Reading a nanobody interface on a luciferase-like protein

The most distinctive residue at this site is a glutamate in one of the target's helices. In the starting model four binder side chains gather around it: an arginine pairs with its charge, a tyrosine hydrogen-bonds to it, and two leucines lie alongside. The target is a luciferase-like, subgroup protein from Ktedonobacteria, and the binder is a nanobody, a single antibody domain that reaches its target mostly through three loops, CDR1 to CDR3.

Target sequence: MVRMKYGFVLLGNDKQVVELAQEAEAAGWDAIFLPDDYGSAWLRLAAIAMKTERIRLGTMLTPLPQHHPWTVAAQAATLDHLSNGRVILAAGLGVLELDKFGLQENRKRAQMLDEGLDLLSLWWQGTSMRELTYQGRHYQLAEMAADVSWPTHKPLQQPRIPIWVVGGEKASQVRRSARWDGALMHGSPEEIRQRRAMIEAQRIDSVPLEYIVEGETPGNDPEQARAITQAYAEAGATWWIESMWEEKDRGYDIRERIRMGPPGGVQVR

Starting nanobody sequence: DVQLQASGGGSVQAGGSLRLSCVASQNISTFKLLGWYRQVPGSQRERVALILYGEKYYAGSVEGRFTISRDNAKNSIYLQMNNLKPEDSAVYYCRAMLYNDYWGQGTQVTVSS

Here is the predicted structure of the unmutated complex.
Amino acid sequence: MVRMKYGFVLLGNDKQVVELAQEAEAAGWDAIFLPDDYGSAWLRLAAIAMKTERIRLGTMLTPLPQHHPWTVAAQAATLDHLSNGRVILAAGLGVLELDKFGLQENRKRAQMLDEGLDLLSLWWQGTSMRELTYQGRHYQLAEMAADVSWPTHKPLQQPRIPIWVVGGEKASQVRRSARWDGALMHGSPEEIRQRRAMIEAQRIDSVPLEYIVEGETPGNDPEQARAITQAYAEAGATWWIESMWEEKDRGYDIRERIRMGPPGGVQVR
Amino acid sequence: DVQLQASGGGSVQAGGSLRLSCVASQNISTFKLLGWYRQVPGSQRERVALILYGEKYYAGSVEGRFTISRDNAKNSIYLQMNNLKPEDSAVYYCRAMLYNDYWGQGTQVTVSS
Repeated sequence: MVRMKYGFVLLGNDKQVVELAQEAEAAGWDAIFLPDDYGSAWLRLAAIAMKTERIRLGTMLTPLPQHHPWTVAAQAATLDHLSNGRVILAAGLGVLELDKFGLQENRKRAQMLDEGLDLLSLWWQGTSMRELTYQGRHYQLAEMAADVSWPTHKPLQQPRIPIWVVGGEKASQVRRSARWDGALMHGSPEEIRQRRAMIEAQRIDSVPLEYIVEGETPGNDPEQARAITQAYAEAGATWWIESMWEEKDRGYDIRERIRMGPPGGVQVR
Repeated sequence: DVQLQASGGGSVQAGGSLRLSCVASQNISTFKLLGWYRQVPGSQRERVALILYGEKYYAGSVEGRFTISRDNAKNSIYLQMNNLKPEDSAVYYCRAMLYNDYWGQGTQVTVSS
């Protein structure tokens, strides 16, 4: 039986997230994720990587259209080596309401996301900078005439760092989800089951895809927490990402919730 | 996907109050952005109030008069509008975003002087 994996979105200041990641590892969580707030997440993840040994590391999530894709590629590959192959890259469009810096208009972002993902995959093949070429609607990289052979960072994980993408019901969203390594989804367990079926119908290879659901469970009620996540596991979700985005009185804080451990099921030892 | 149904609009005199409701067809507890926008015909849709990563933000023209809130158990977003002015007359749209962007159909608010 394949066990559901459990991640946690860490919220806190720069030093707090390192401590929380260590506590999440000790409490048996499979991964931690940081919100990507336009650049700082990668440095914080590097600090976490150096202070943890087994827990997976990722963003929730990288607004890829708002960055140069080759910068993200280099940062992720570097982190992958620092962490001994623990990186997960979750990519989406970003939140326009946080665009204090005049980032690009949303209508182009889906196309930029797809081209950005192409460029990550190409970069991670270890191609010489001079020979790396790409021709898209938003990104064009021409062969360089006089350059030196800069190393494109080939990550430790093969065939690549796992890429999770935002999903949805539109045909283009289903195709994107089927092409990469995981689909970020939302909905009822039955809606998750249906979306998984739609995505699986479009896959050609047999490499397992991750199906990721984000939510909140009551830390002080482990039976209910297990019941919630088990319903999603039975519907075909492979990851539950615990998220405490809303400010409310729960009777415990994020550190305490982390220490209580992942919801139900048999945990990794 | 997610359906949003806005309601609670109507006509009131200046100084009056209204409470708008928006019911989602699915669980919205993890949505990163929940909000209310408004549009006067011929103008661009403008931001009124947001809950973004758990924090509330208001347009300057409504701060102190409007309050956004949520009830996750009812999959609902609310806008309490107090001390309404004729300038607040518009169609009000709710919005919810996690990975995708969802909009309600709108509810008309009319404030007479």

Numbering simply counts along each chain as shown. The glutamate is the target's E97, met by the binder's R95, Y37, L33 and L50. Elsewhere, the binder's Y99 in CDR3 sits among the target's L61, V166, L184 and M185 and hydrogen-bonds to E214, while K32 and Y53 lie against the target's W245. Structures and binding outcomes alike are calculated here, and only experiments could confirm them. Each mutant is compared with the parent sequence, meaning the best design so far.

Introduced into the binder, L to W at position 52 (CDR2) together with Y to D at position 102 (CDR3) gives a predicted affinity that is compromised. The parent sequence stays. L52 makes only slight contact with the target's V95, E97 and L98, and Y102 has no steady partner. Neither new side chain can be placed dependably. Tryptophan's extra bulk may be hard to fit at position 52, but the two swaps are not separated.

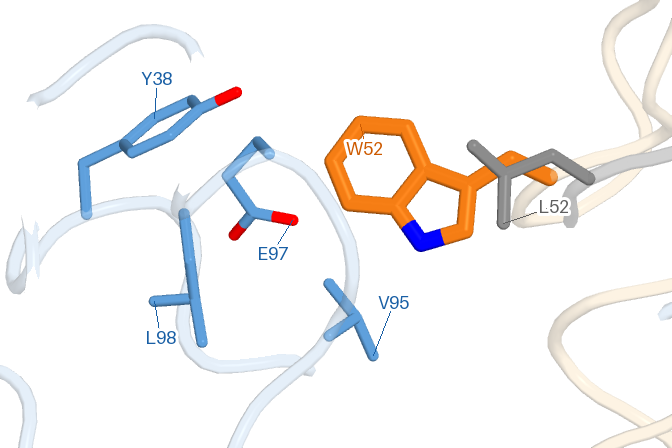
L to W at position 52 beside the target's Y38, V95, E97 and L98, with the old side chain in gray, the new one in orange and target residues in blue. The close-ups each come from a single predicted structure, whose polar contacts are dashed; the text goes by what most predictions agree on, which may be fewer bonds.

L to R at position 52, G to D at position 54 (both CDR2) and N to L at position 100 (CDR3) in the binder are expected to lower affinity for the target, and by a large margin. The parent sequence stays. N100 starts with side-chain hydrogen bonds to Q173 and to the backbone of G167, both on the target; G54 just grazes W245. The mutant has no dependable modelled pose, so its contacts cannot be read. Leucine cannot replace N100's hydrogen bonds, which may contribute, but three swaps share the result.

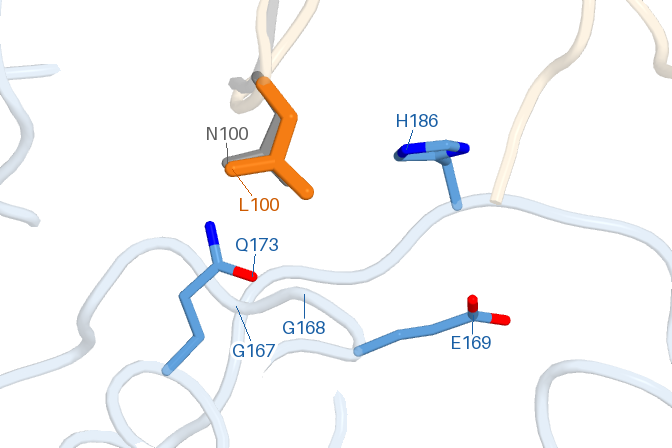
N to L at position 100, laid onto the earlier design's pose, near the target's G167, G168, E169, Q173 and H186.

Binding was evaluated for G to D at position 54, R to K at position 95 and N to L at position 100, which together neither help nor hurt predicted binding. The parent sequence stays. K95 keeps the salt bridge to the target's E97, as expected of another positive side chain. L100 gives up its hydrogen bonds and rests on V166 and Q173 instead. D54 comes close to the like-charged E246 and E247, yet hydrogen-bonds to the backbone of E247. These gains and losses may roughly cancel. Two of the swaps also appear in the previous mutant, which puts some suspicion on R52 there, though K95 differs too.

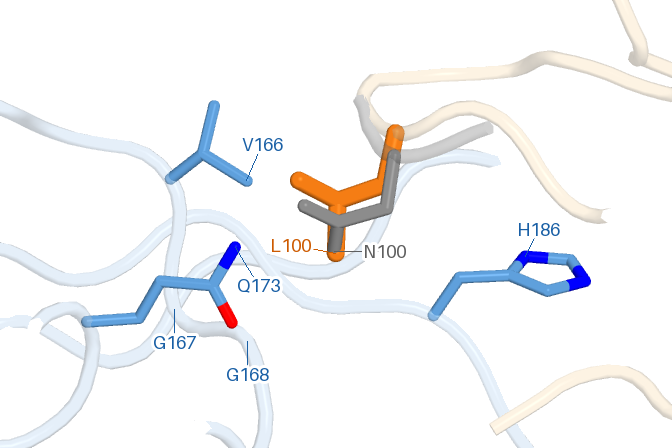
N to L at position 100 beside the target's V166, G167, G168, Q173 and H186.

The thing to know about M to Q at position 97, in CDR3, is that it leaves the predicted interaction with the target about where it was. The parent sequence stays. M97 lies against the target's V95; Q97 makes only light contact with G94, V95 and L96. The methionine's nonpolar contact probably contributes little here.

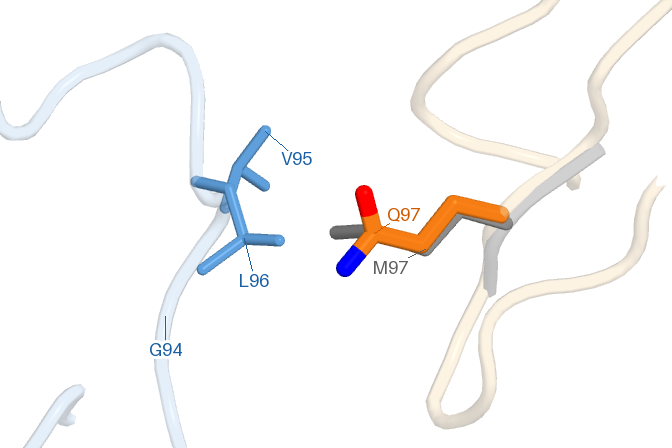
M to Q at position 97 near the target's G94, V95 and L96.

Here L to N at position 33, in CDR1, is examined. Predicted binding to the target is diminished by it, and the parent sequence stays. L33 rests against the target's E97, next to the charge pair made by the binder's R95. The model gives no reliable position for N33. Asparagine is smaller and more polar, so it probably loses nonpolar contact that leucine supplies.

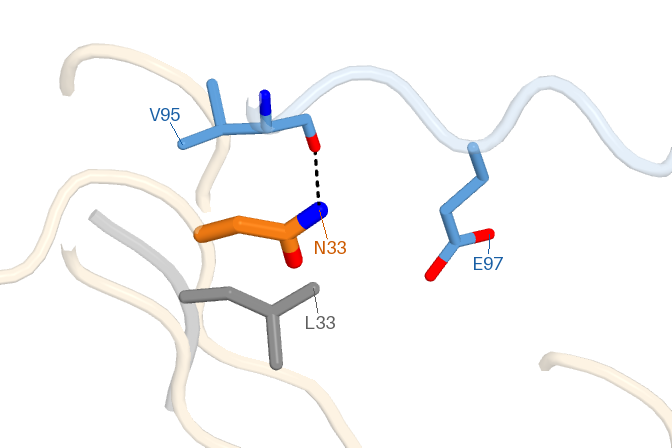
L to N at position 33 near the target's V95 and E97.

Introduced into the binder, L to I at position 33 and Y to H at position 99 give a predicted affinity that is compromised. The parent sequence stays. Y99 is the residue surrounded by the target's L61, V166, L184 and M185, with a hydrogen bond to E214. Neither replacement settles into a trustworthy pose. Histidine's smaller, more polar ring may suit those nonpolar neighbors less well, but the isoleucine could also be at fault.

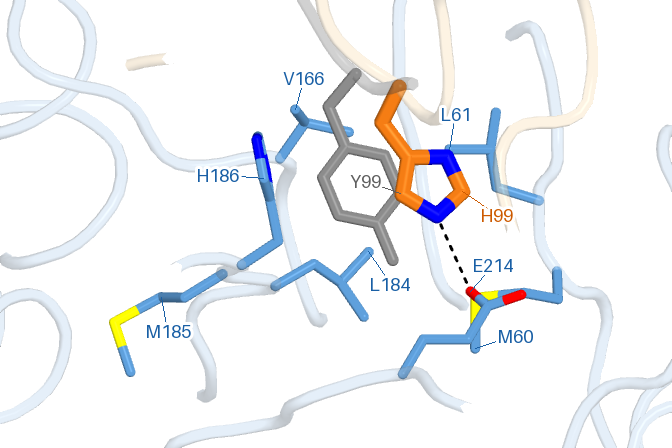
Y to H at position 99 among the target's M60, L61, V166, L184, M185, H186 and E214.

K to R at position 32 (CDR1) and Y to R at position 53 (CDR2) in the binder are expected to raise affinity for the target. This mutant becomes the parent sequence. K32 hydrogen-bonds to the backbone of the target's M60 and lies against W245; R32 keeps the tryptophan contact and forms a salt bridge with E214. Y53 touches L98 and W245, whereas R53 stays on W245 and pairs with D37. The binder's T30 also gains contact with E214. The new charge pair at R32 is one plausible source of the gain, but the swaps arrive together and neither can claim it.

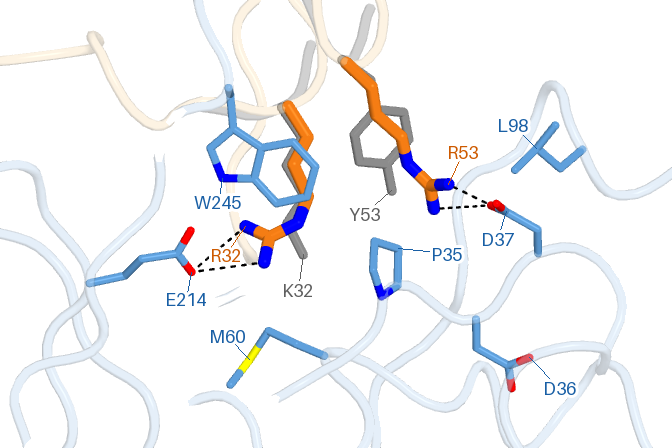
K to R at position 32 and Y to R at position 53 near the target's P35, D36, D37, M60, L98, E214 and W245.

Binding was evaluated for L to H at position 33 and R to V at position 95, which together hurt predicted binding. The parent sequence stays. H33 rests on the target's V95, where L33 had only light contact with V95 and E97. The valine now at binder position 95 touches nothing steadily, and the salt bridge to E97 is gone. An uncharged side chain cannot replace that pairing, a likely part of the loss. New contacts from the binder's D101 to R109 and Y102 to H186 do not make up for it.

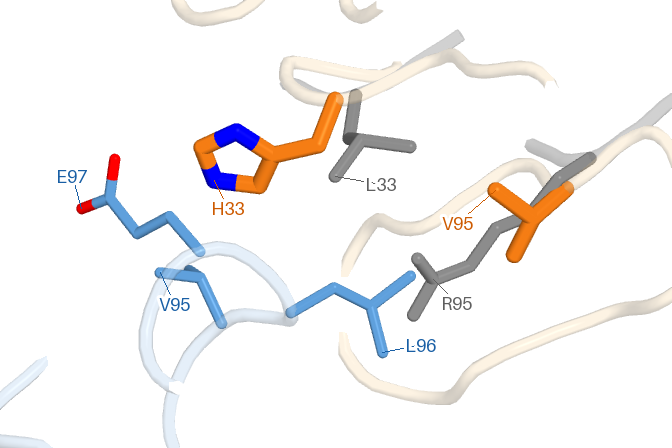
L to H at position 33 and R to V at position 95 near the target's V95, L96 and E97.

The thing to know about N to R at position 27 (CDR1), K to R at position 56 (CDR2) and N to Y at position 100 (CDR3) is that together they strengthen the predicted interaction with the target. This mutant becomes the parent sequence. R27 keeps the binder's backbone hydrogen bond to H186, and its side chain adds contact with H186 and a hydrogen bond to the backbone of E214. Y100 spreads over L93, V166, G167 and Q173, and hydrogen-bonds to R176 and the backbone of V166. Position 56 has no steady contact before or after. The larger side chains at 27 and 100 probably cover more of the target, but their shares are unknown.

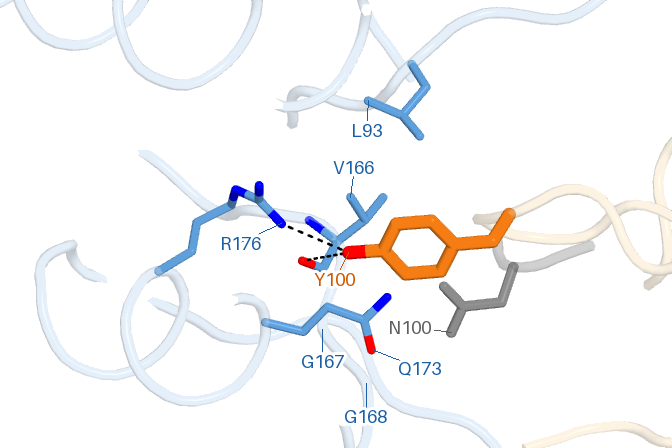
N to Y at position 100 beside the target's L93, V166, G167, G168, Q173 and R176.

Here Y to M at position 99 is examined. Predicted binding to the target is greatly diminished by it, and the parent sequence stays. The tyrosine holds the same nonpolar neighbors as before, plus the hydrogen bond to the target's E214; the methionine has no dependable pose. This swap stands alone, so the loss belongs to it. Methionine is nonpolar but lacks both the aromatic ring and the hydroxyl, which probably matters here.

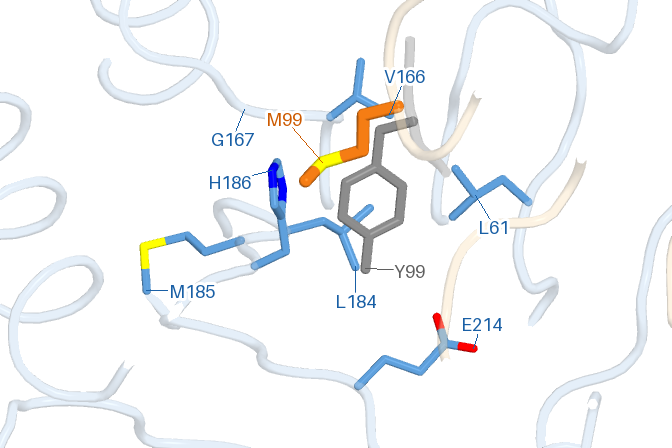
Y to M at position 99 among the target's L61, V166, G167, L184, M185, H186 and E214.

Introduced into the binder, L to S at position 52, Y to I at position 99 and Y to N at position 100 give a predicted affinity that is severely compromised. The parent sequence stays. L52 has no steady contact in this parent, while Y99 and Y100 both have many. None of the replacements can be placed with confidence. Losing two tyrosines' worth of contact is a likely cause, though the mutant cannot divide the blame.

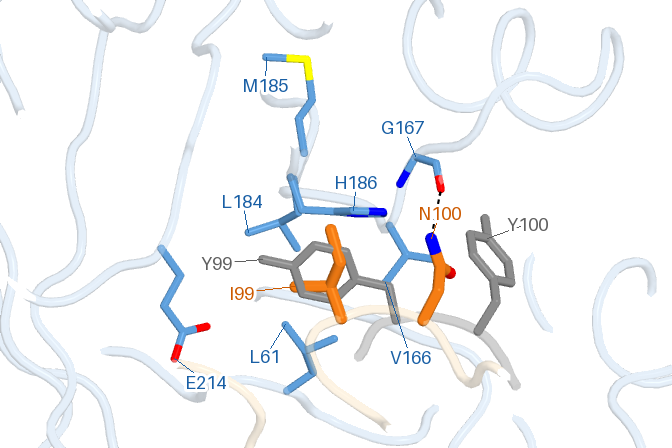
Y to I at position 99 and Y to N at position 100 near the target's L61, V166, G167, L184, M185, H186 and E214.

L to I at position 98, in CDR3, is expected to leave the binder's affinity for the target intact. The parent sequence stays. Both side chains rest against the target's H186, and the only listed loss is the contact between the binder's M97 and G94. Isoleucine is about as large and as nonpolar as leucine, which probably explains the tie.

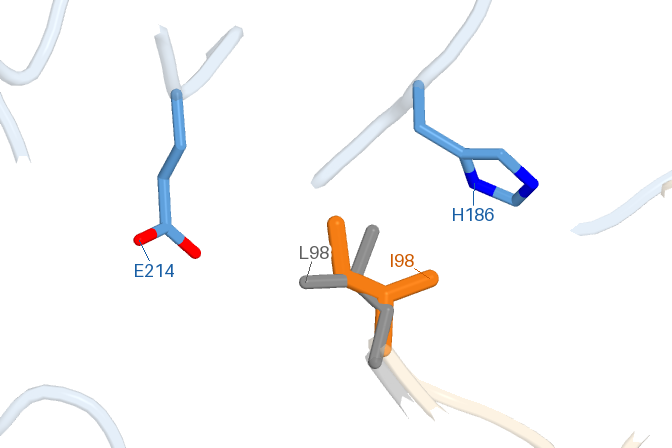
L to I at position 98 near the target's H186 and E214.

Binding was evaluated for R to Y at position 27, R to G at position 32 and L to V at position 52, which together badly hurt predicted binding. The parent sequence stays. R27 engages the target's H186 and the backbone of E214. R32 pairs with E214, hydrogen-bonds to the backbone of M60 and touches W245. The mutant's pose is too uncertain to read. Glycine has no side chain to make R32's contacts, a probable contributor, but the three swaps are not separated.

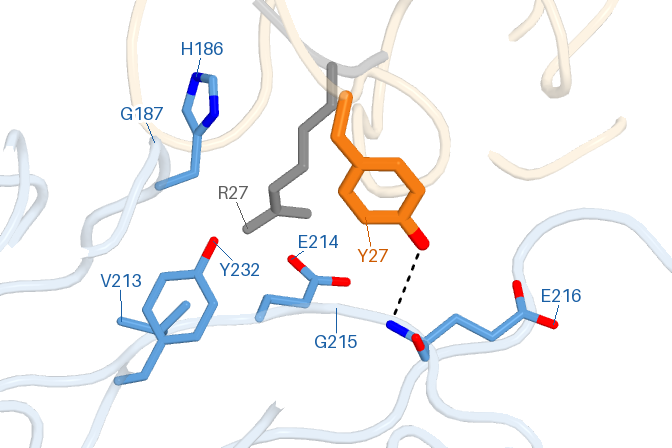
R to Y at position 27 near the target's H186, G187, V213, E214, G215, E216 and Y232.

The thing to know about R to Y at position 53 is that it strengthens the predicted interaction with the target. This mutant becomes the parent sequence, with the original tyrosine back in place. R53 pairs with the target's D37 and lies on P35 and W245; Y53 hydrogen-bonds to D37 and rests on D37 and W245. Nearby, the binder's R47 gains a salt bridge with E97, while R70 and N72 lose contacts with E246. An aromatic side chain may simply suit the tryptophan better while still engaging D37.

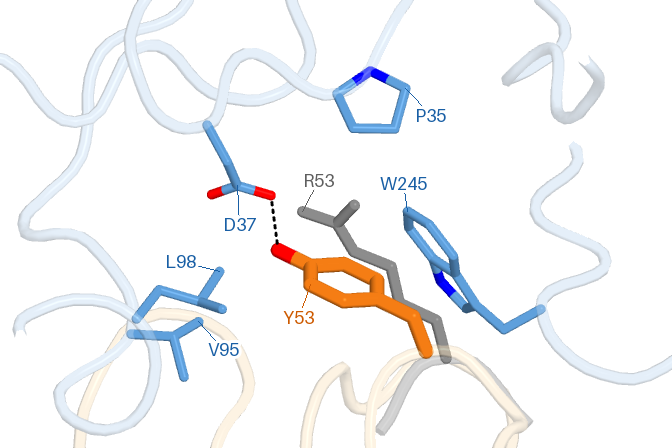
R to Y at position 53 near the target's P35, D37, V95, L98 and W245.

Here Y to E at position 53 is examined. Predicted binding to the target is diminished by it, and the parent sequence stays. E53 still touches the target's W245 but loses the hydrogen bond to D37. Two negative side chains are likely to repel each other, which makes glutamate a poor match for this spot.

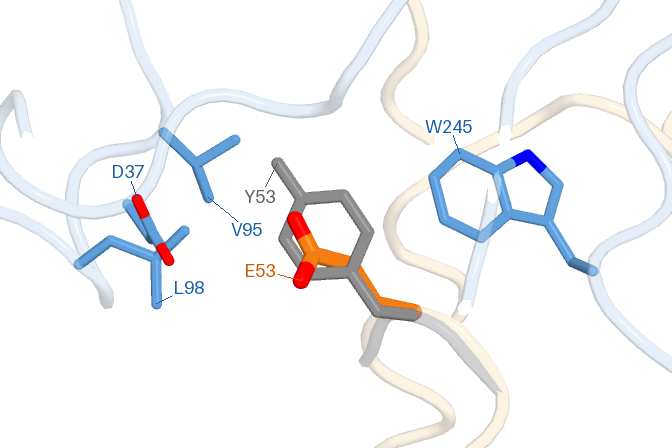
Y to E at position 53 near the target's D37, V95, L98 and W245.

Introduced into the binder, R to L at position 27 and T to S at position 30, both in CDR1, give a predicted affinity that is severely compromised. The parent sequence stays. R27's side chain touches the target's H186 and hydrogen-bonds to Y232 and the backbone of E214; L27 keeps only the backbone hydrogen bond to H186. T30 rests on E214, G215 and S243, while S30 has just faint contact with H186 and W245. Leucine cannot make arginine's polar contacts, a likely part of the loss, though the serine may share it.

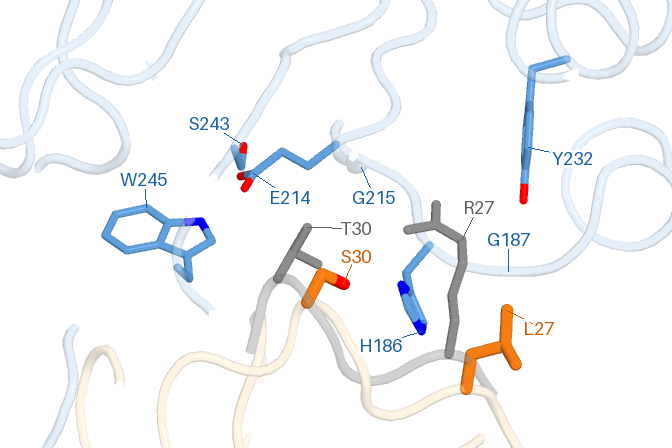
T to S at position 30 and R to L at position 27 near the target's H186, G187, E214, G215, Y232, S243 and W245.

F to G at position 31 (CDR1), L to V at position 52 and Y to L at position 99 in the binder are expected to lower affinity for the target, by a large margin. The parent sequence stays. F31 lies against the target's H186, but G31 only skims W245. L99 still rests on L184, M185 and H186, yet loses L61, V166 and the hydrogen bond to E214. Leucine has no hydroxyl to keep that bond, which may explain part of the drop; the other swaps may add to it.

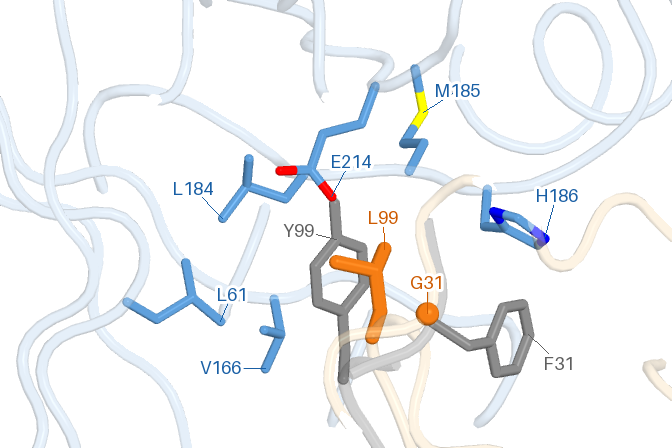
Y to L at position 99 and F to G at position 31 near the target's L61, V166, L184, M185, H186 and E214.

The best design overall is therefore the mutant that returns tyrosine to position 53. It keeps R27, R32, R56 and Y100 from earlier steps, and it is predicted to bind far better than the starting nanobody, with moderate confidence in the modelled interface.

Final nanobody sequence: DVQLQASGGGSVQAGGSLRLSCVASQRISTFRLLGWYRQVPGSQRERVALILYGERYYAGSVEGRFTISRDNAKNSIYLQMNNLKPEDSAVYYCRAMLYYDYWGQGTQVTVSS

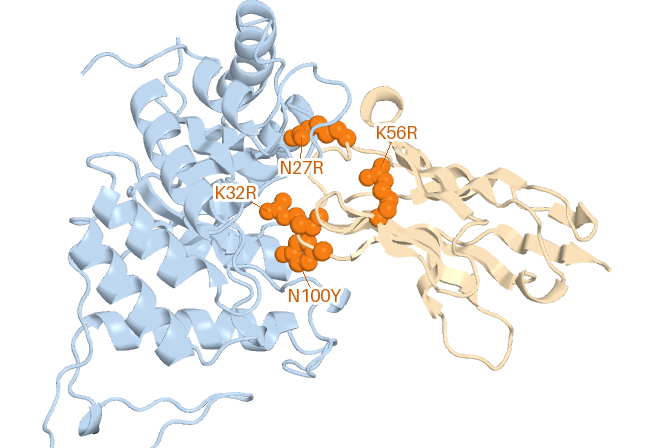
The whole final complex, with the target in pale blue, the binder in pale orange and the side chains that differ from the start as orange spheres.

What does this target want from a binder? The predictions most clearly favor tyrosine at position 99, with its ring among L61, V166, L184 and M185 and a hydrogen bond to E214. Methionine alone costs a great deal there, and histidine, isoleucine and leucine appear only in losing combinations. Tyrosine is also favored at position 53, beside W245 and D37: arginine ranks below it in the later parent, and glutamate does worse too.

The target's acidic residues favor positive partners. Position 95 needs a positive charge facing E97; lysine is tolerated in one combination, while valine belongs to a losing pair. Arginine at 32, facing E214 and W245, and at 27, facing H186, Y232 and the backbone of E214, looks favorable, although neither is tested alone. R56 pairs with E246 in the final model, but its own effect is unresolved. Y100 offers broad contact near V166 and R176, again without a test of its own.

Leucine is the safer choice at position 33, since asparagine alone weakens predicted binding. Position 52 is best left as leucine, with the caution that every swap there comes in company. Positions 97 and 98 are more forgiving, at least of glutamine and isoleucine respectively. The things to avoid are a negative side chain facing D37, the loss of positive charge opposite E97, and any trade of Y99 for a side chain without its ring and hydroxyl.